The target is a DUF433 domain-containing protein from an Anaerolineae bacterium, possibly one domain of a longer chain. Every structure and every verdict on binding here is a model's prediction, with no laboratory measurement behind it.

Target sequence: MADSPVTEVIPIITDQDGRMRVSGTRVLLDLIVHAYHQGETPEHIVQMYPTLTLDKVYLAIGYYLRHRDAVDTYIQQMQGEAAQLQAQLESDYPPKLTQSDLRARLQSRQNDTE

The starting binder is an 84-residue helical miniprotein.

Starting binder sequence: MIDEELRKIIRKYFAYKFKNYKVDAEELTDKFLKHLDIKTEDERLDALEEIAEKNGLLTDDDPDILMDFVQAYEILRQMKEESQ

Co-folded model of the target and the binder:
């Protein structure tokens, strides 16, 4: 047979929201890229997201390193869109409880469990 | 019921809002959606505190994480009500 390169399907898909994620999981590529930049090993990344397998994490990092400019641009776009969404939703639906109320509730819960 | 288009918005919101915490934002979204039927404020706060604790957030995190949870929950409840 003719020589052919070993080929592998990279486990990165784009979902119907336009978000890139590890196939077969709900883990976004953004999360792996962020953890990679924080110095996390692939083994630690699997511990943080147990639906991942080690091979998929290594392949996702490899995919990022081969497509760094495109993935960085994608991540920046998604982060900008998400920041605007957060600001809009939180302006439209402000919380009814104050921070002081929640701190008092949390403190009372800790006293009950001691 | 929350339709799929609304679920997309919620997932994007959670992923960004909790990006600096070591949590699976998609799994967190699902846990919040399971608790949208809780009617009393005290029971709601108990459920949210339990979710935070089981994700290790109350022991090592900013003590204001529960405010973020309550805000996210209130947004989800209002969006569900408006979609009906």
């Amino acid at each position: 047979m003719a020589d052919s390169p070993v080929t592998e399907v990279i486990p990165i898909i784009t979902d119907q929201d336009g978000r890139m994620r590890v196939s077969g999981t709900r883990v976004l590529l953004d999360l792996i890229v962020h953890a990679y930049h924080q110095g996390e090993t692939p083994e630690h990344i699997v511990q943080m997201y147990p639906t991942l397998t080690l091979d998929k994490v290594y392949l996702a990092i490899g995919y990022y390193l081969r497509h760094r400019d495109a993935v960085d641009t994608y991540i920046q776009q998604m982060q900008g869109e998400a920041a605007q969404l957060q600001a809009q939703l939180e302006s439209d639906y402000p919380p009814k409880l104050t921070q002081s109320d929640l701190r008092a509730r949390l403190q009372s819960r800790q006293n009950d469990t001691e | 019921m929350i339709d799929e288009e609304l679920r997309k918005i919620i997932r994007k919101y959670f992923a960004y809002k909790f990006k600096n915490y070591k949590v699976d934002a998609e799994e967190l979204t699902d846990k919040f959606l399971k608790h949208l039927d809780i009617k009393t404020e005290d029971e709601r706060l108990d459920a949210l505190e339990e979710i935070a604790e089981k994700n290790g957030l109350l022991t090592d995190d900013d003590p204001d994480i529960l405010m973020d949870f309550v805000q996210a929950y209130e947004i989800l409840r209002q969006m569900k009500e408006e979609s009906q």

In the modelled complex, the binder's helix 1 lies against a target helix running from M78 to E90, placing I9 and K12 near the target's L85 and Y13 beside Q86, L89 and E90. Helix 4 covers a second stretch: M67 and V70 meet the target's L102, while I75, Q78, M79 and E82 gather around Y93. Between them, acidic binder residues face target arginines: E26 and D30 pair with R26, D42 with R105, and D46 and E49 with R109. The surface therefore mixes greasy helix faces with patches of strong positive charge.

## E26->D

E26 opens helix 2 of the binder, where its acid forms salt bridges with the target's R21 and R26. The swap keeps the negative charge on a shorter side chain.

The E26->D variant's engagement with the target likely intensifies, and D26 joins the working design. D26 keeps the salt bridge to R26 but loses the one to R21. Nothing in these contacts explains the gain; they show only that the shorter acid can still pair with R26.

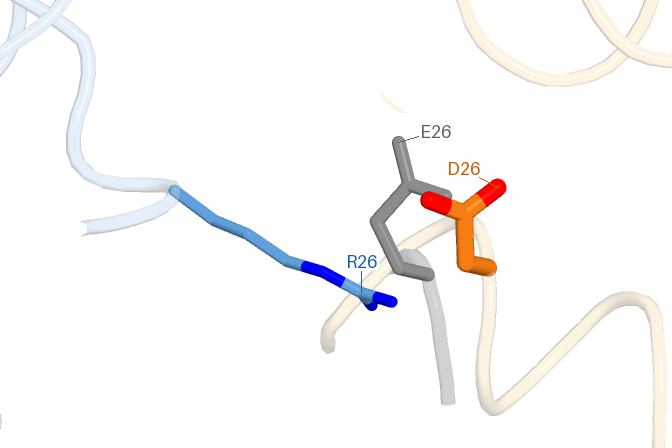
E26->D beside the target's R26, with the old side chain in gray, the new one in orange, target residues in blue, and the old binder laid onto the new pose. Only one of the repeated predictions is pictured each time, with dashes for its possible hydrogen bonds; the description keeps to bonds found in a majority of the models.

## E82->A

E82 sits near the end of helix 4, hydrogen-bonded to the target's Y93 and resting against it. Alanine cuts the side chain back to a methyl group.

E82->A in the binder is expected to lower affinity for the target, so E82 stays. A82 has no lasting contact with the target. The likely reason is that alanine is too small and nonpolar to replace what glutamate offers Y93.

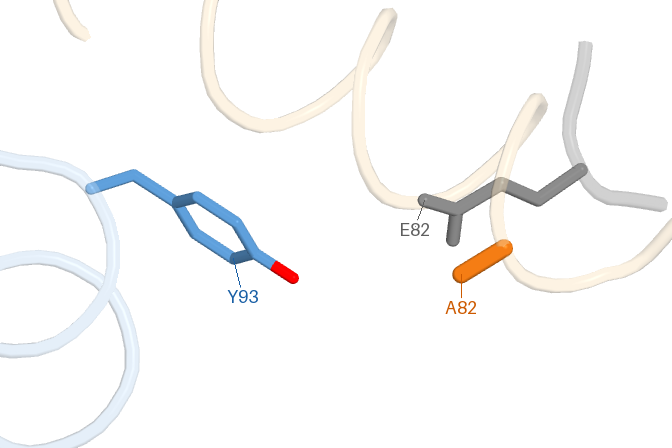
E82->A, shown with the target's Y93.

## L58->F

L58 lies in the loop before helix 4 and has no steady contact with the target. The swap trades an aliphatic side chain for a larger aromatic one.

L58->F probably impairs binding, and the working design keeps L58. F58 does not reach the target either. Elsewhere, L45 gains contact with the target's R109 while K12 loses contact with E81, small shifts that don't account for the result.

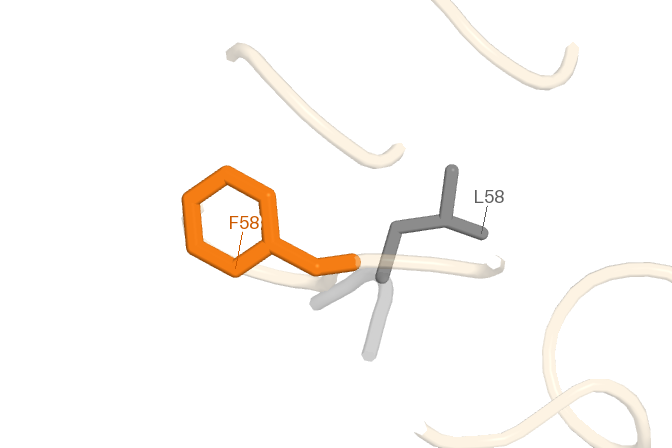
L58->F, with the old binder laid onto the new pose and no target residue close enough to draw.

## K12->I

K12 is on helix 1, where it forms a salt bridge with the target's E81 and lies along A82 and L85. Isoleucine gives up the charge for a branched, greasy side chain.

Swap in K12->I and the binder ends up a stronger binder, by prediction; I12 is carried forward. I12 rests against the target's R19 and L85, and nearby Y16 gains a hydrogen bond to D30. The salt bridge to E81 is gone, as is one between R11 and D17. Hydrophobic contact with L85 plausibly outweighs the lost charge pairs.

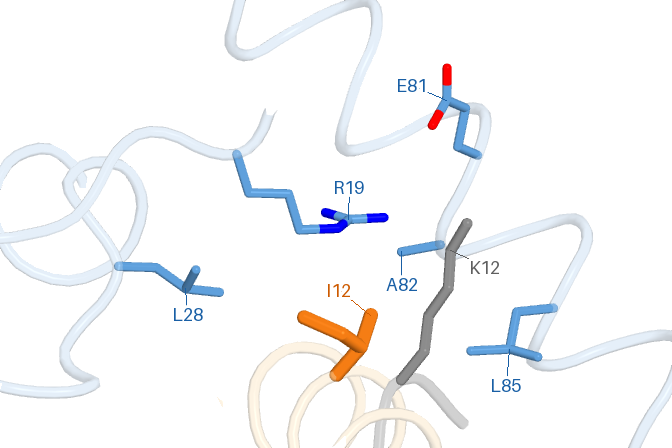
K12->I among the target's R19, L28, E81, A82 and L85.

## I12->A

The same position is tried again, now starting from I12 and its contacts with the target's R19 and L85. Alanine stays nonpolar but is much smaller.

The I12->A variant's engagement with the target likely fades, and by a wide margin; I12 stays. A12 has only a faint contact with L85, and Y16 loses its hydrogen bond to D30. Being nonpolar is apparently not enough here: the side chain also needs size.

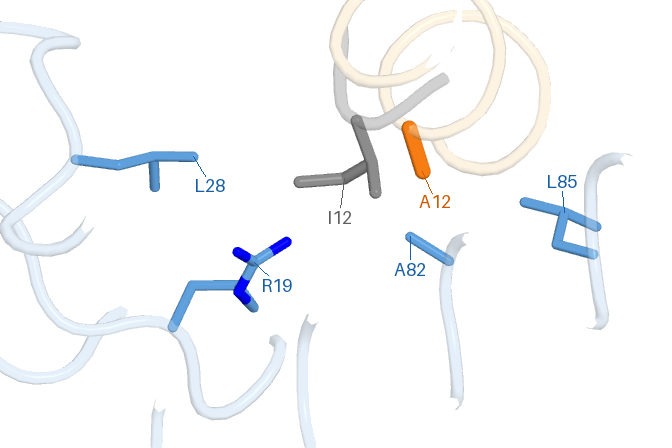
I12->A with the target's R19, L28, A82 and L85.

## M79->W

M79, late in helix 4, nestles against the target's L89 and Y93. Tryptophan is also largely hydrophobic, but far bulkier and rigid.

M79->W in the binder is expected to lower affinity for the target, and sharply, so M79 stays. The model cannot place this mutant reliably enough for its contacts to be read. Tryptophan's bulk may simply be too much for the space methionine fills.

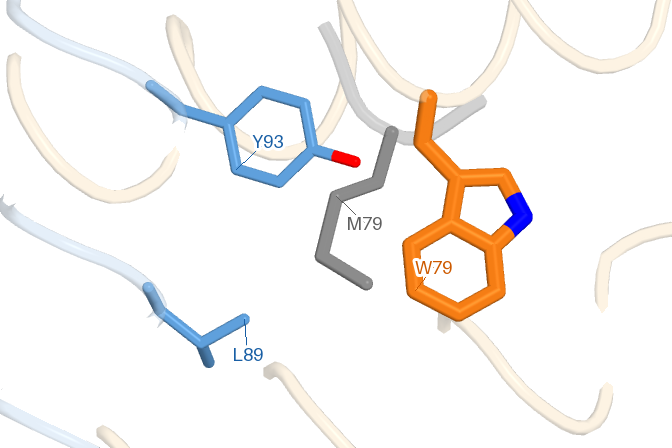
M79->W near the target's L89 and Y93, with the variant laid onto the earlier design's pose.

## Y13->L

Y13 is a helix 1 residue whose ring lies against the target's Q86, L89 and E90, with a hydrogen bond to E90. Leucine removes both the ring and the hydroxyl.

Y13->L probably impairs binding, and severely; Y13 remains in the working design. L13 touches only Q86, and neighbouring K17 gives up its salt bridge with E90 for contacts with Q86. Leucine cannot form tyrosine's hydrogen bond, a likely part of the loss.

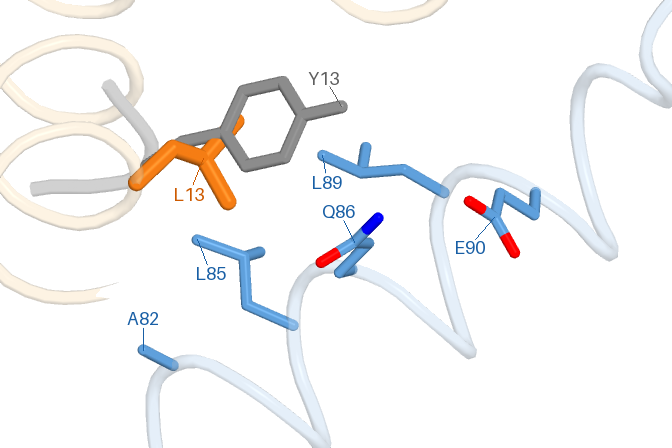
Y13->L facing the target's A82, L85, Q86, L89 and E90.

## Y13->F

This mutant returns to Y13, with its contacts to the target's Q86, L89 and E90. Phenylalanine keeps the aromatic ring and drops only the hydroxyl.

Swap in Y13->F and the binder ends up a much weaker binder, the model suggests, so Y13 is retained. No trustworthy placement emerges, so there are no new contacts to compare. Since the hydroxyl is the only group removed, its hydrogen bond to E90 probably matters.

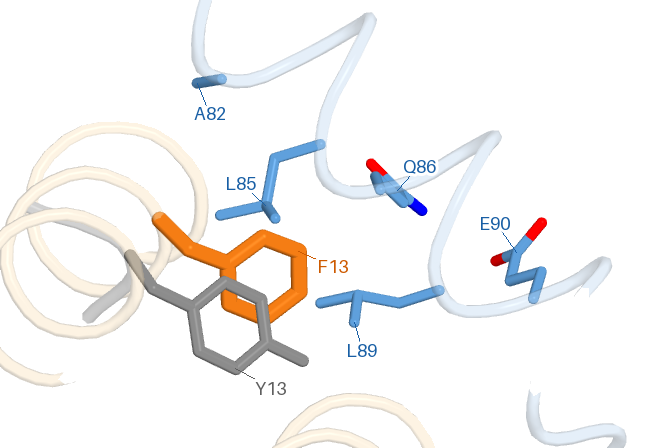
Y13->F with the target's A82, L85, Q86, L89 and E90.

## P63->I

P63 sits near the start of helix 4 and touches the target's R103. Isoleucine is a larger, more flexible hydrophobic side chain.

The P63->I variant's engagement with the target likely intensifies, and I63 enters the working design. I63 reaches Q99, L102, R103 and L106. D46 and E49 gain salt bridges with R105, though D64 loses its own with R103. The wider hydrophobic contact with L102 and L106 is a likely source of the gain.

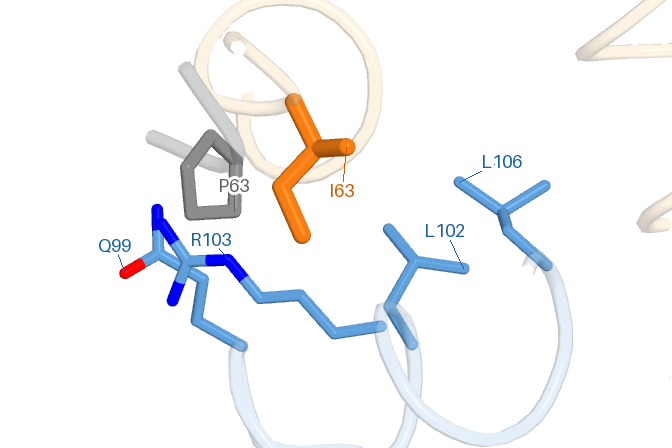
P63->I against the target's Q99, L102, R103 and L106.

## M67->H

M67, one helical turn further along helix 4, lies over the target's Q99 and L102. Histidine is more polar and carries a ring.

M67->H in the binder is expected to lower affinity for the target; M67 stays. H67 keeps both contacts and adds T98, while I12 loses its contact with L28. Histidine's polarity may suit the greasy L102 less well than methionine does.

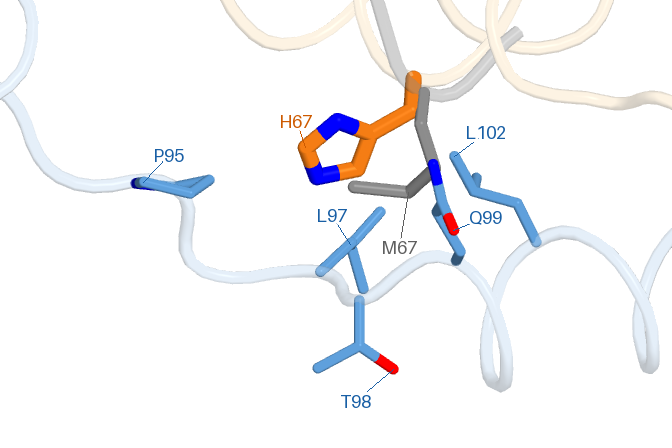
M67->H near the target's P95, L97, T98, Q99 and L102.

## K22->N

K22 is in the loop between helices 1 and 2, forming a salt bridge with the target's E40 and lying against M48. Asparagine is shorter and uncharged.

K22->N probably impairs binding by a large margin, so K22 is kept. N22 makes only slight contact with M48, Y49 and P50. Without a positive charge it cannot pair with E40, which likely contributes to the drop.

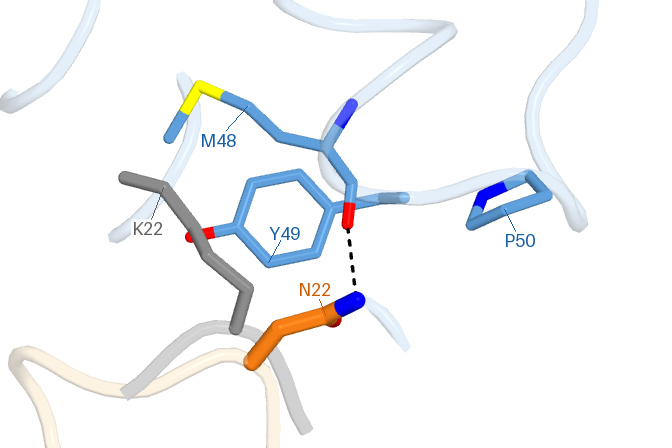
K22->N beside the target's M48, Y49 and P50, with the old binder laid onto the new pose.

## K19->Y

K19 is in the same loop, against the target's H34. Tyrosine replaces a flexible charged chain with a broad aromatic one.

Swap in K19->Y and the binder ends up a weaker binder, according to the model; K19 stays. Yet Y19 gains local contacts: it touches D30, L31 and H34, and hydrogen-bonds to Q79 and to the backbone of D30. Meanwhile Y16 loses its contact with D30, I12 with L28, and M79 with L89. Those losses may offset the local gains.

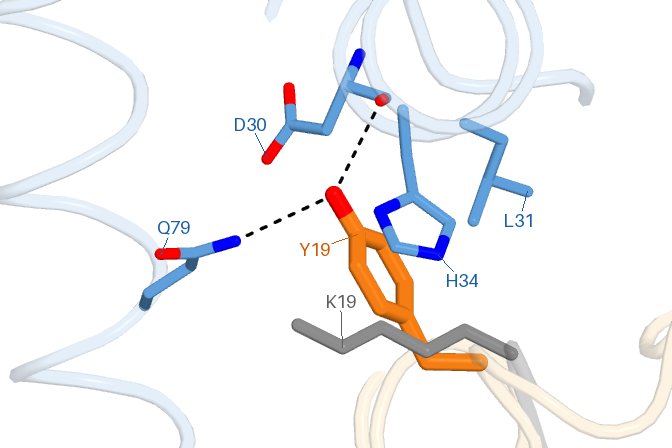
K19->Y with the target's D30, L31, H34 and Q79.

## L66->Y

L66 is on helix 4, against the target's L106. Tyrosine adds a ring and a hydroxyl.

The L66->Y variant's engagement with the target likely fades, and L66 remains. Y66 touches L102 and L106 and hydrogen-bonds to R105, but I63 loses L106, I12 loses L28, and E74 loses P95. The larger side chain may be crowding I63 away from L106.

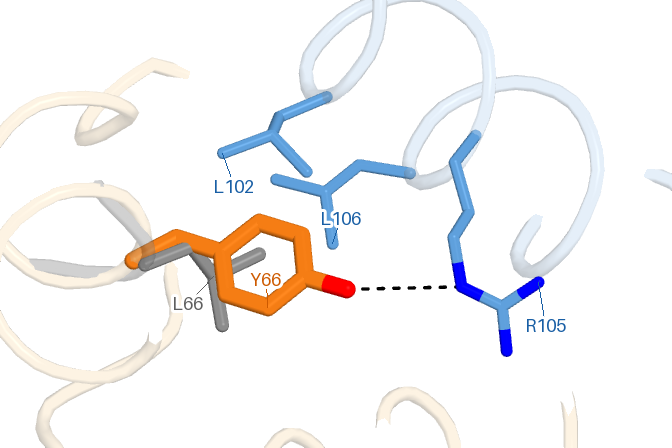
L66->Y among the target's L102, R105 and L106.

## V23->Y

V23, next to K22 in the loop, has only light contact with the target's M48 and Y49. Tyrosine is much larger and partly polar.

V23->Y in the binder is expected to lower affinity for the target substantially, so V23 stays. The model offers no dependable pose, leaving no contacts to interpret. The added bulk may be poorly tolerated.

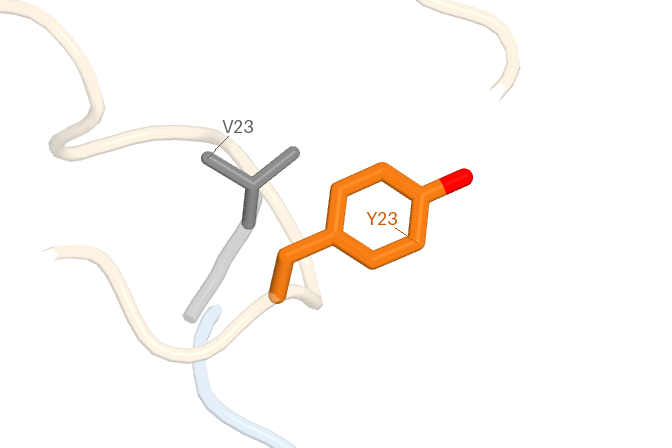
V23->Y, with no target residue close enough to draw.

## I75->M

I75 is on the part of helix 4 that meets the target's L89, E90 and Y93. Methionine is similarly hydrophobic but unbranched and more flexible.

I75->M probably impairs binding, and markedly; I75 is retained. M75 keeps L89 and Y93 but loses E90. Farther away, the salt bridges from K8 to D17 and from K22 to E40 disappear. The local change looks too small to explain so large a drop.

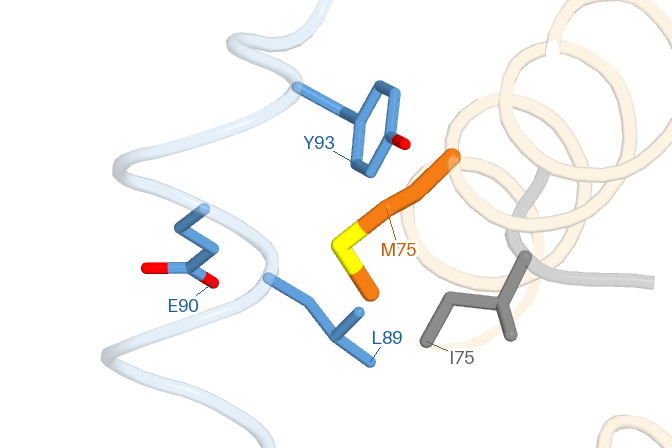
I75->M against the target's L89, E90 and Y93.

## Y16->M

Y16 is on helix 1, touching the target's L28, D30, Q79 and A82 and hydrogen-bonding to D30. Methionine keeps some length but has no hydroxyl.

Swap in Y16->M and the binder ends up a far weaker binder, as modelled, so Y16 stays. M16 turns to A82, A83 and Q86, and I12 loses R19 and L28. Methionine cannot replace the hydrogen bond to D30, which probably accounts for some of the loss.

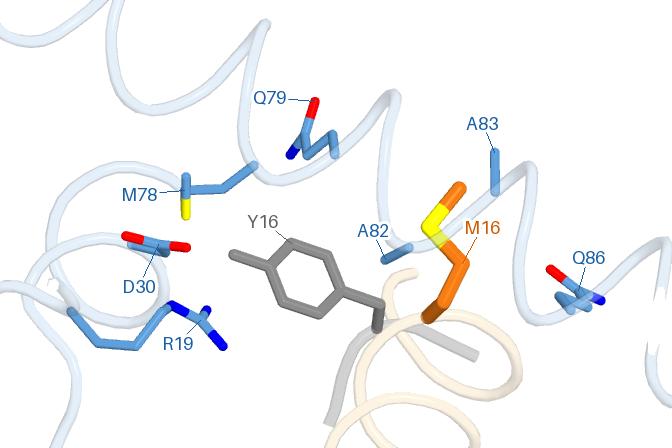
Y16->M near the target's R19, D30, M78, Q79, A82, A83 and Q86.

## E41->R

E41 is at the start of helix 3, against the target's L97. Arginine reverses the charge.

The E41->R variant's engagement with the target likely fades, and E41 stays. R41 still rests against L97, so the contacts themselves show no loss. A positive charge may be unwelcome this close to the target's arginines.

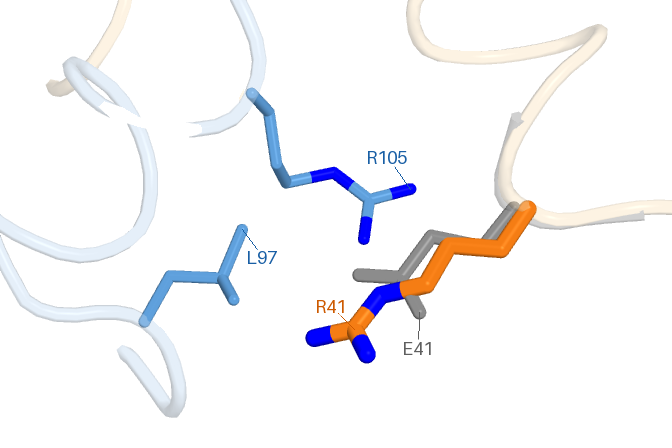
E41->R with the target's L97 and R105.

## I12->Y

I12 now contacts the target's R19, L28 and L85. Tyrosine is larger, aromatic and partly polar.

I12->Y in the binder is expected to lower affinity for the target, leaving I12 in place. Y12 keeps R19 and L28 but loses L85, while E5 comes near D17, an unfavourable pairing of like charges. Losing the hydrophobic contact with L85 is a plausible cause.

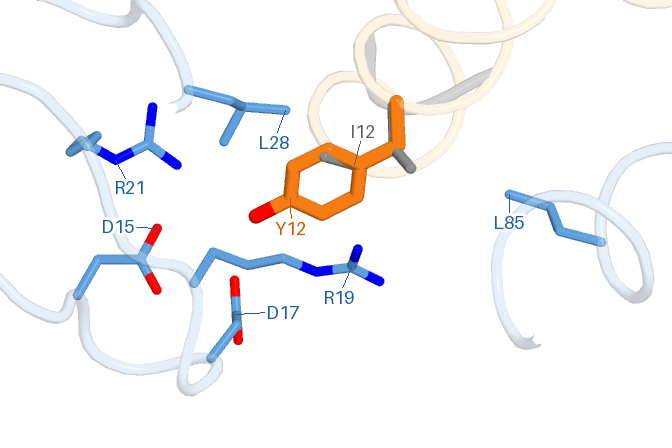
I12->Y surrounded by the target's D15, D17, R19, R21, L28 and L85.

## The design that stands

The best design carries D26, I12 and I63, and is predicted to bind far more strongly than the starting binder.

Final binder sequence: MIDEELRKIIRIYFAYKFKNYKVDADELTDKFLKHLDIKTEDERLDALEEIAEKNGLLTDDDIDILMDFVQAYEILRQMKEESQ

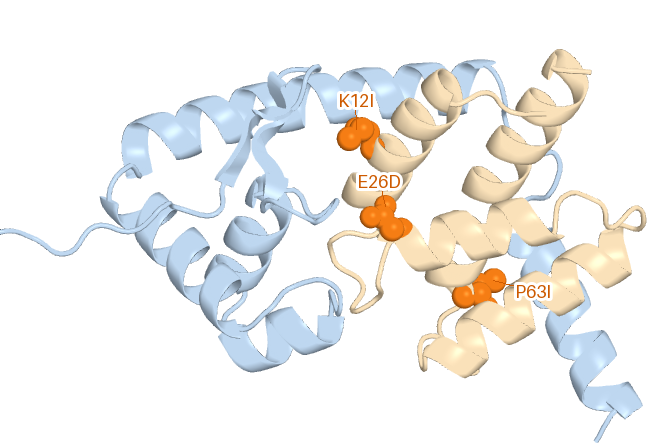
The whole final complex, with the target in pale blue, the binder in pale orange, and side chains that differ from the start as orange spheres.

## What this target wants from a binder

The predictions favor a medium-sized, branched hydrophobic residue at position 12, against the target's L85 and L28. Isoleucine does better there than lysine, alanine or tyrosine. Position 63 also favors isoleucine over proline, facing L102 and L106.

Positions 13 and 16 favor tyrosine. Both hydrogen-bond to target acids, E90 and D30, and none of the replacements tried keeps that ability. On helix 4, the predictions favor keeping M67, I75 and M79 along the greasy stretch from L102 to L89 and Y93, with E82 holding Y93 at the end.

Charge should complement the target: lysine at 22 for E40, and acids facing the arginines, with aspartate preferred over glutamate at 26 for reasons the contacts leave open. Reversing the charge at 41 is disfavored.

The predictions also advise against large aromatic side chains at 19, 23, 58, 66 and 79. At 19 and 66, tyrosine even gains local contacts and still fares worse, so a new contact is worth little if it costs others elsewhere in the interface.